# Reading a minibinder's interface with a Kribbella SurA-domain protein

Our target is a SurA N-terminal domain-containing protein from Kribbella: MSTNNALRRALLAATAAGALVVLGGCADGTHPGAAAVVGNEQISVSEVQDLTTAANDGIAEAAVKLKEPGLTLTPDVVISSLVQAALVEQIAARRSVTPTPAEIATAEKEFNFRPVVAEGFQLGGQLTQDFKVALVRTALSTAKLGGSTSIADQNASAAGGRIIAEELKNIEITISPRYGKWDPAAGLDTKASGSLSELSPQTKAIKDAEEAKRQAEQQQPQG

We start from this 65-residue minibinder: DELVFFLFLKDGSIITVHVKDGKLYLDGELEISGKVTFIKVLKFVIELSKEKDVVFISFNVFPDD

Predicted starting complex, target first:
């Protein structure tokens, strides 16, 4: 495997976890400048746009190298990834299993020995490396919640994921209306049909973003 | 085995997507037998996540032997 979009969805989630930790702060409900609020942490609209652009640049580069049709991530996919990364970070911190630098370094070695994944991370240079570290950190946090410091431990990873899914009820998550609505029991509610995509939390974010663009274009006399 | 994605559904169930020897499996059943690329894997996982009530996606790897 030589490119990186579902890994970049998971990677974007992991990157967002790192970014969200840095963003820290107290937030209530919906913020005009925020794309999402996860507990006390805020994801900005500009952050979503920057990560979406970076991910799509990497995908486009990979598509050329693989001689394949590309894939375009929409902002709702990125927001969903960022929200999930923030969830994992906060849950890991509450459970006292935040990955250490040494554990992350070991997990990176486990990750780097996969030919398909290694090829996918050669694209984008330093930005791709940051995404890899964030992905590995999220995968490691999930495994540690399940009792293992190895991201290759599938039983621990599944158990950790179940803990995360249960803990969703304990973290307040708000998504900007432009991207959809967050259901405390189910996550981002974008399963309804949309113009670009459907059936996932990302679908409502895509639809809302597209509607916002259409509204802006209609208000801007089509230039 | 090379890659594993656990898709955690709203109802508490797990869908497993894994890639082994360039082939893609869904819950252990061969789904794509031709050599998959990373972009094809991404498209499959994204489309599946749009079709199902997925609340969390976990990425993992298998030991490489």
């Amino acid at each position: 495997m030589s490119t990186n979009n579902a890994l970049r969805r998971a990677l974007l989630a992991a990157t967002a976890a790192g970014a969200l930790v840095v963003l820290g702060g107290c937030a209530d409900g919906t913020h005009p400048g925020a794309a999402a609020v996860v507990g006390n942490e805020q994801i900005s609209v500009s952050e979503v746009q920057d990560l979406t652009t970076a991910a799509n640049d990497g995908i486009a580069e990979a598509a050329v190298k693989l001689k394949e049709p590309g894939l375009t991530l929409t902002p709702d996919v990125v927001i969903s990834s960022l929200v999930q990364a923030a969830l994992v970070e906060q849950i890991a911190a509450r459970r006292s299993v935040t990955p250490t630098p040494a554990e992350i370094a070991t997990a990176e070695k486990e990750f780097n020995f996969r030919p398909v994944v290694a090829e996918g991370f050669q694209l984008g240079g330093q930005l791709t490396q940051d995404f890899k570290v964030a992905l590995v950190r999220t995968a490691l946090s999930t495994a540690k919640l399940g009792g293992s410091t190895s991201i290759a431990d599938q039983n621990a990873s599944a158990a950790g994921g179940r803990i995360i899914a249960e803990e969703l009820k304990n973290i307040e998550i708000t998504i900007s209306p432009r991207y959809g609505k967050w259901d405390p029991a189910a996550g981002l509610d974008t399963k309804a049909s949309g113009s670009l995509s459907e059936l996932s939390p990302q679908t409502k974010a895509i639809k809302d973003a597209e509607e916002a663009k259409r509204q802006a274009e209609q208000q801007q006399p089509q230039g | 085995d090379e890659l594993v994605f656990f898709l955690f559904l709203k109802d508490g169930s797990i869908i497993t997507v894994h890639v082994k020897d360039g082939k893609l499996y869904l819950d252990g059943e061969l789904e794509i037998s031709g050599k998959v690329t990373f972009i094809k894997v991404l498209k499959f996982v994204i489309e599946l996540s749009k079709e199902k009530d997925v609340v969390f996606i976990s990425f993992n790897v298998f030991p490489d032997d």

The site is largely helical. Binder strand 1 lies along the target helix bearing Gln154 and Arg162, strand 5 reaches target Gln84 and Leu135, and the binder's helix meets target Leu66 and Leu71. Every structure and binding outcome we will see comes from computation, and none from measurement.

## Around the binder's helix and sheet

Our first candidate changes lysine 52 to arginine, where the lysine grazes target Lys191. Predicted binding remains comparable. The arginine finds no lasting partner, although the backbone of binder Gly12 gains a hydrogen bond to target Arg162. The starting sequence remains our working design.

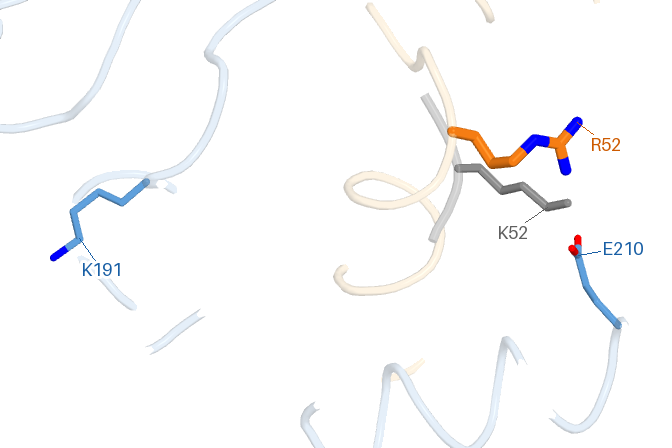
Lysine 52 (gray) to arginine (orange), with target Lys191 and Glu210 in blue. The close-ups each come from a single predicted structure, whose polar contacts are dashed; the text goes by what most predictions agree on, which may be fewer bonds.

Next comes phenylalanine 5 to isoleucine, at a strand 1 position with no steady hold on the target. If we introduce it, we see tighter predicted binding. Isoleucine makes no steady contact either, but the binder shifts, bringing its Phe62 against target Ala152 and Ser157. The benefit may be indirect, through the binder's own packing. We keep it.

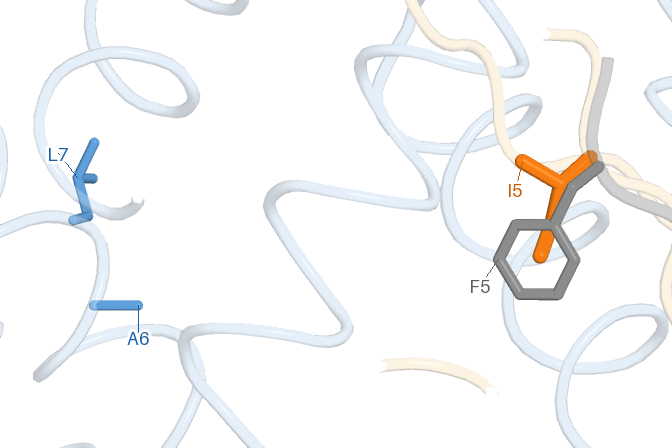
Phenylalanine 5 to isoleucine, with target Ala6 and Leu7.

In the helix we change leucine 42 to methionine, where the leucine brushes target Leu71. Modelled binding is impaired. Methionine rests against target Ile59 and Leu71, so the added contact does not explain the loss. Leucine stays.

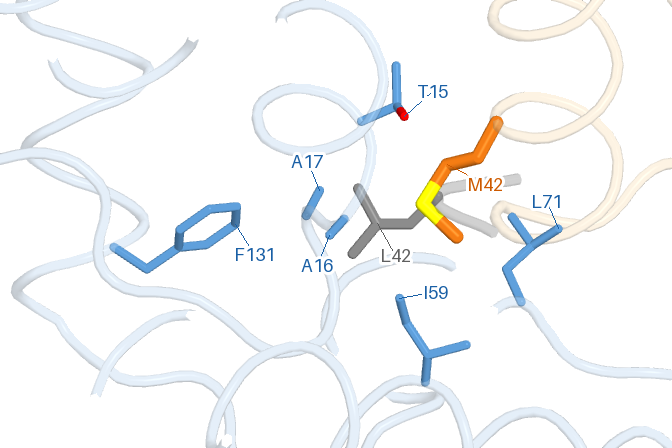
Leucine 42 to methionine, with target Ala17, Ile59, Leu71 and Phe131.

Now take valine 36 to lysine with glutamate 51 to glutamine. The valine skims target Val116, and the glutamate has no regular target partner. It would seem that the pair leaves predicted affinity far lower. The binder cannot be placed reliably, so we have no contacts to interpret, and we keep neither.

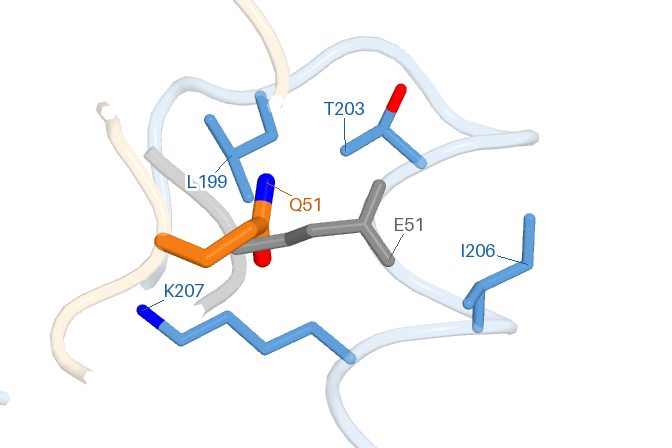
Glutamate 51 to glutamine, overlaid on the earlier pose, with target Leu199, Thr203, Ile206 and Lys207.

## Strand 5 and its surroundings

This candidate combines lysine 50 to leucine, asparagine 60 to leucine and phenylalanine 62 to tryptophan. In the working design, the lysine has no steady target contact, the asparagine lightly meets target Ala139, Ile151 and Ser157, and the phenylalanine lies against target Ala152, Asp153, Gln154 and Ser157. The computed outcome is strongly negative for binding. No dependable pose emerges. Crowding near the end of strand 5 is possible, but we cannot single out a substitution.

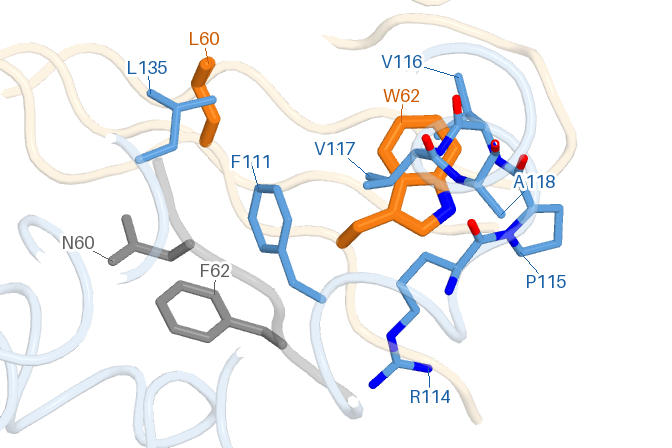
Phenylalanine 62 to tryptophan and asparagine 60 to leucine, overlaid on the earlier pose, with target Phe111, Arg114 and Leu135.

Consider aspartate 53 to leucine, isoleucine 57 to leucine and phenylalanine 59 to threonine. The aspartate lacks a steady partner, the isoleucine's backbone hydrogen-bonds to target Gln84, and the phenylalanine contacts target Leu135. Together they are predicted to destabilize the complex severely, leaving its geometry uncertain. Trading an aromatic ring for a small polar group beside a hydrophobic residue may contribute.

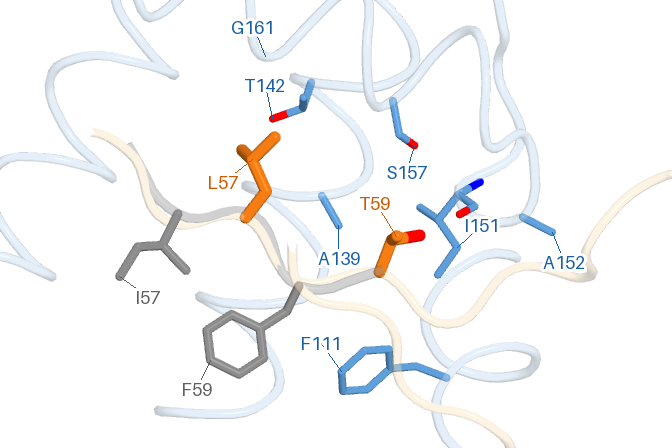
Phenylalanine 59 to threonine and isoleucine 57 to leucine, overlaid on the earlier pose, with target Phe111, Ala139, Thr142 and Ile151.

Over on strand 2, we change isoleucine 14 to threonine. The isoleucine just reaches target Ala158 and Arg162. Predicted binding deteriorates. Threonine holds neither contact, and the shifted binder loses the salt bridge from its Lys40 to target Glu68. Perhaps threonine is too short to engage this target helix.

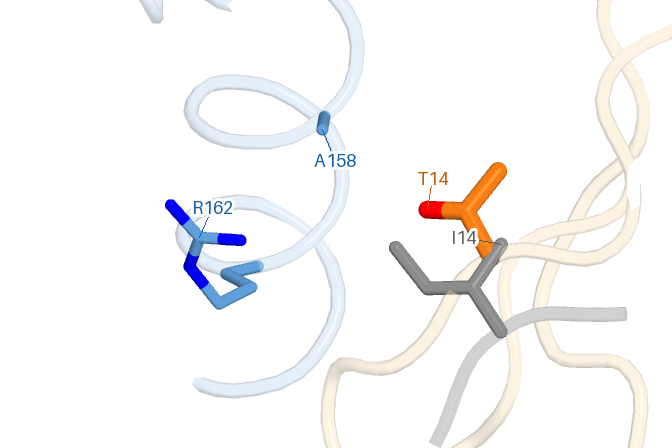
Isoleucine 14 to threonine, with target Ala158 and Arg162.

Glutamate 47 to tyrosine and serine 58 to threonine replace two residues without persistent target contacts. If we introduce both, we see much looser modelled binding. There is no trustworthy pose, and the old contacts offer no explanation.

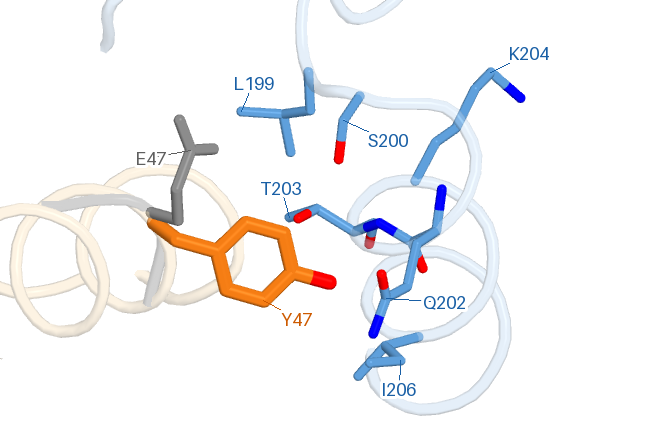
Glutamate 47 to tyrosine, overlaid on the earlier pose, with target Leu199, Gln202, Thr203 and Ile206.

## Along the target helix from Gln154 to Ala165

Our working design still carries only the substitution at position 5. We now try phenylalanine 8 to glutamine, lysine 50 to tryptophan and phenylalanine 56 to leucine. Binder Phe8 covers target Ala158, Gly161 and Arg162, while binder Phe56 sits among target Gln84, Val88, Thr138, Gly161 and Ile164. The lysine has no stable partner. Predicted binding is badly impaired, with no reliable placement. Glycine and alanine leave room on a helix for broad rings, so removing both phenylalanines plausibly costs packing, though the tryptophan may also matter.

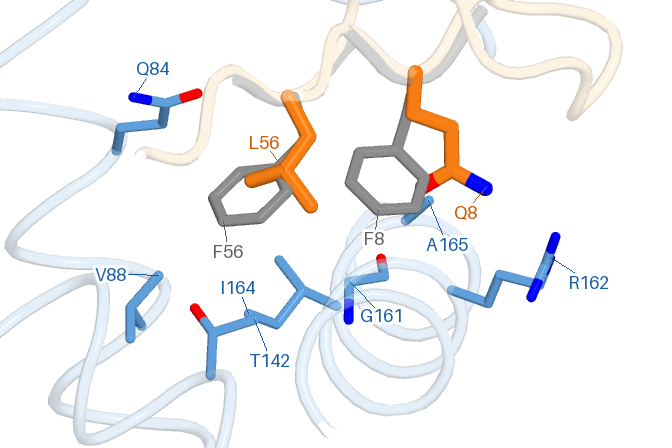
Phenylalanine 56 to leucine and phenylalanine 8 to glutamine, overlaid on the earlier pose, with target Gln84, Val88, Gly161 and Arg162.

What about asparagine 60 to phenylalanine alone? Recall that the asparagine grazes target Ala139, Ile151 and Ser157. This would seem to leave computed affinity lower. The ring meets target Ile151, Gln154 and Ser157, but binder Phe62 loses its contact with that serine. Bulk here may displace neighboring interactions, and we leave it behind.

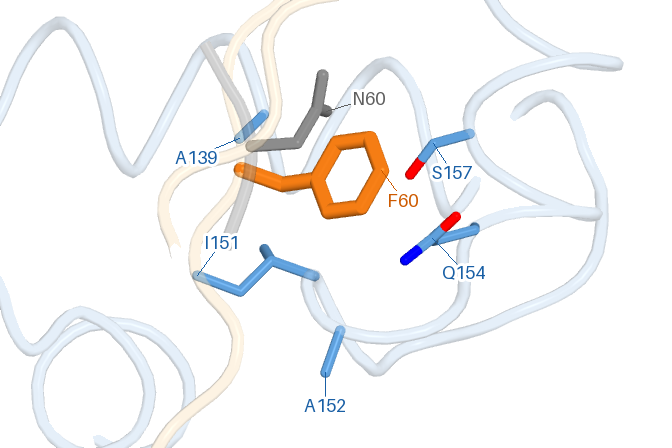
Asparagine 60 to phenylalanine, with target Ile151, Gln154 and Ser157.

The next candidate changes that same lightly engaged asparagine 60 to alanine, and valine 4, which has no consistent target contact, to serine. Against the working design, the computed outcome is positive for binding. Binder Ser4 hydrogen-bonds to target Gln154, and binder Ala60 nestles against the same glutamine. Binder Val61 also gains a backbone-to-backbone hydrogen bond with target Ile151. The hydroxyl may supply a polar partner while alanine allows a closer approach, but we cannot divide the credit. Both go forward.

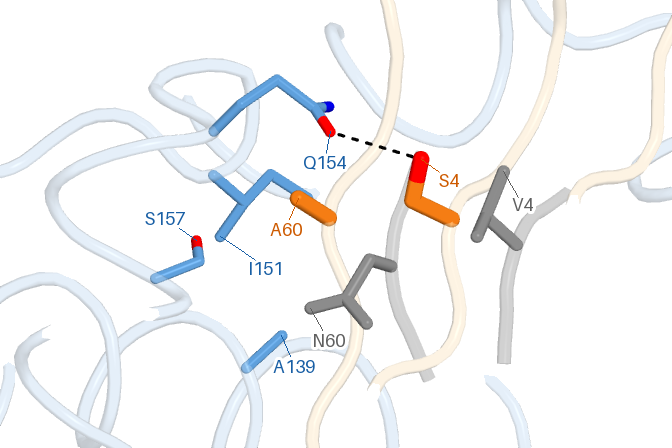
Asparagine 60 to alanine and valine 4 to serine, with target Ala139, Ile151, Gln154 and Ser157.

Now we pair phenylalanine 8 to leucine with aspartate 64 to glutamate. The ring covers target Ala158, Gly161 and Arg162, and the aspartate touches target Phe113. The pair is predicted to destabilize the complex greatly. Leucine contacts target Ala165 instead, while glutamate only brushes target Phe113 and Arg114. Again we suspect the lost ring, without having isolated it, and we keep neither substitution.

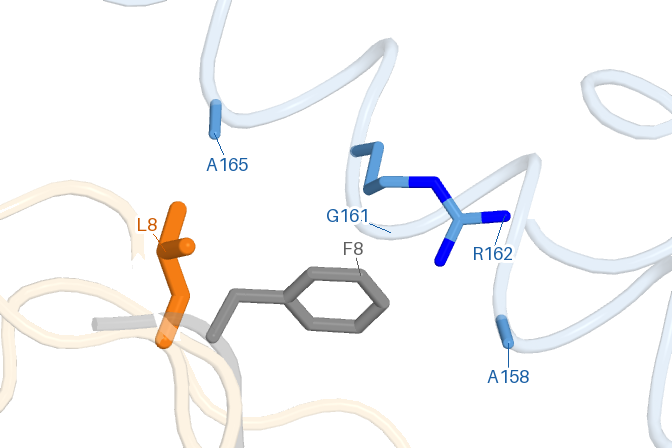
Phenylalanine 8 to leucine, with target Ala158, Gly161, Arg162 and Ala165.

## The flanks of the interface

Here we combine isoleucine 14 to glutamate, lysine 43 to arginine and proline 63 to glutamate. The old residues rest against target Arg162, Leu71 and Ala152, respectively. Predicted binding improves. Binder Glu14 adds a salt bridge to target Arg162, binder Arg43 hydrogen-bonds to the backbone of target Pro69 and Gly70, and binder Glu63 still touches target Ala152. Charge pairing and arginine's several hydrogen-bond donors are both plausible contributors. All three enter the working design.

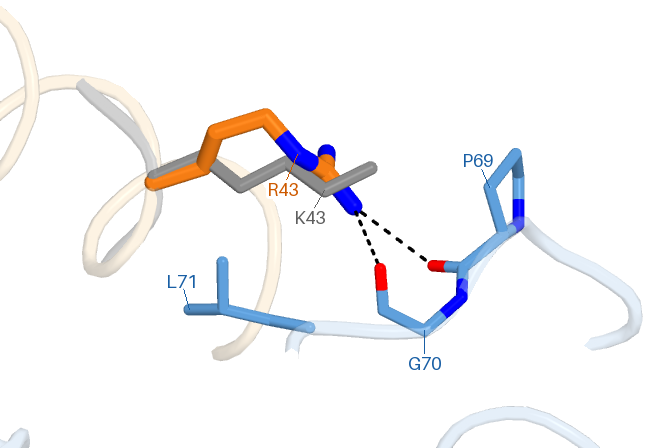
Lysine 43 to arginine, with the old binder overlaid on the new pose, beside target Pro69, Gly70 and Leu71.

Then we try glutamate 14 to glutamine with aspartate 53 to leucine. The glutamate holds that salt bridge, and the aspartate has no settled target contact. If we introduce these, we expect far looser binding. No clear pose results. Losing the charge pair may hurt, but so may the leucine, which also appears in an earlier candidate that fares poorly.

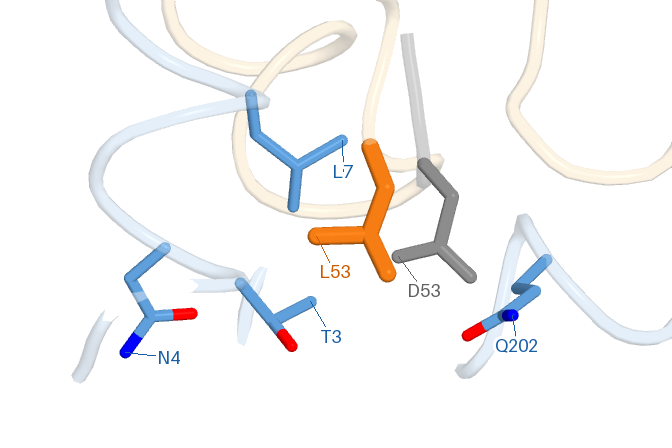
Aspartate 53 to leucine, overlaid on the earlier pose, with target Thr3, Asn4, Leu7 and Gln202.

Returning to the working design, we change glutamate 51 to isoleucine and serine 58 to isoleucine. The glutamate lacks a steady partner, while the serine skims target Thr142, Ser157 and Gly161. Modelled binding is severely impaired. Binder Ile51 stays unengaged and binder Ile58 grazes target Gln84. The binder moves, breaking the hydrogen bond from its Ser4 to target Gln154. Bulk at position 58 may push the sheet aside, though neither substitution is tested alone.

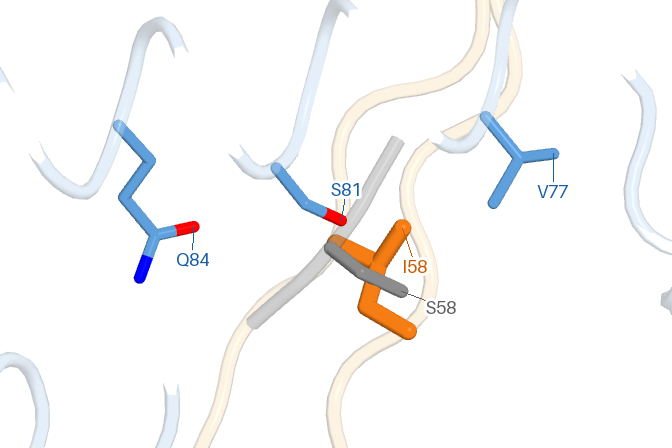
Serine 58 to isoleucine, with the old binder overlaid on the new pose, beside target Val77, Ser81 and Gln84.

## The whole interface

Our best design carries Ser4, Ile5, Glu14, Arg43, Ala60 and Glu63: DELSIFLFLKDGSEITVHVKDGKLYLDGELEISGKVTFIKVLRFVIELSKEKDVVFISFAVFEDD

Its interface is confidently modelled, and its predicted binding is far better than that of the starting design.

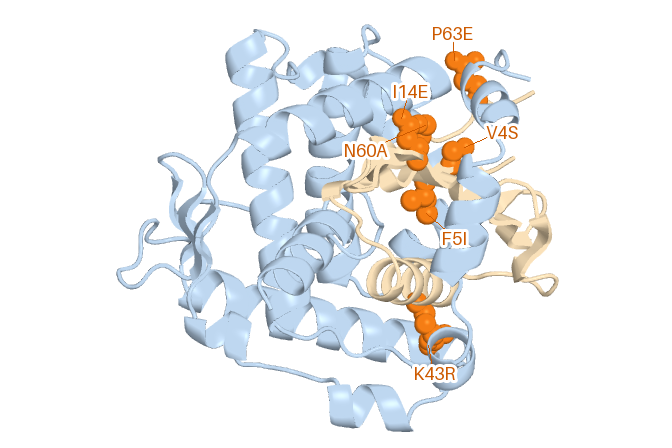
The final complex, with the target pale blue, the binder pale orange and the substituted side chains as orange spheres.

So what does this target want? The predictions favor aromatic rings on the binder's sheet: Phe6, Phe8 and Phe56 along the target helix around Gly161, and Phe59 against target Phe111 and Leu135. Binder Ile39 and Leu42 add hydrophobic contacts around target Leu66 and Leu71, while isoleucine at binder position 5 seems to help indirectly.

Around that packing, they favor a binder with a hydroxyl at 4 for target Gln154, an acid at 14 for target Arg162, arginine at 43 for the target's loop backbone, and a small residue at 60, although these gains all come in combinations. They argue against shrinking the interface rings, adding bulk at 58 or 60, or placing methionine at 42, threonine at 14 or, less certainly, leucine at 53. Extra contact at one position can accompany weaker predicted binding, so we judge each side chain by how the whole binder settles.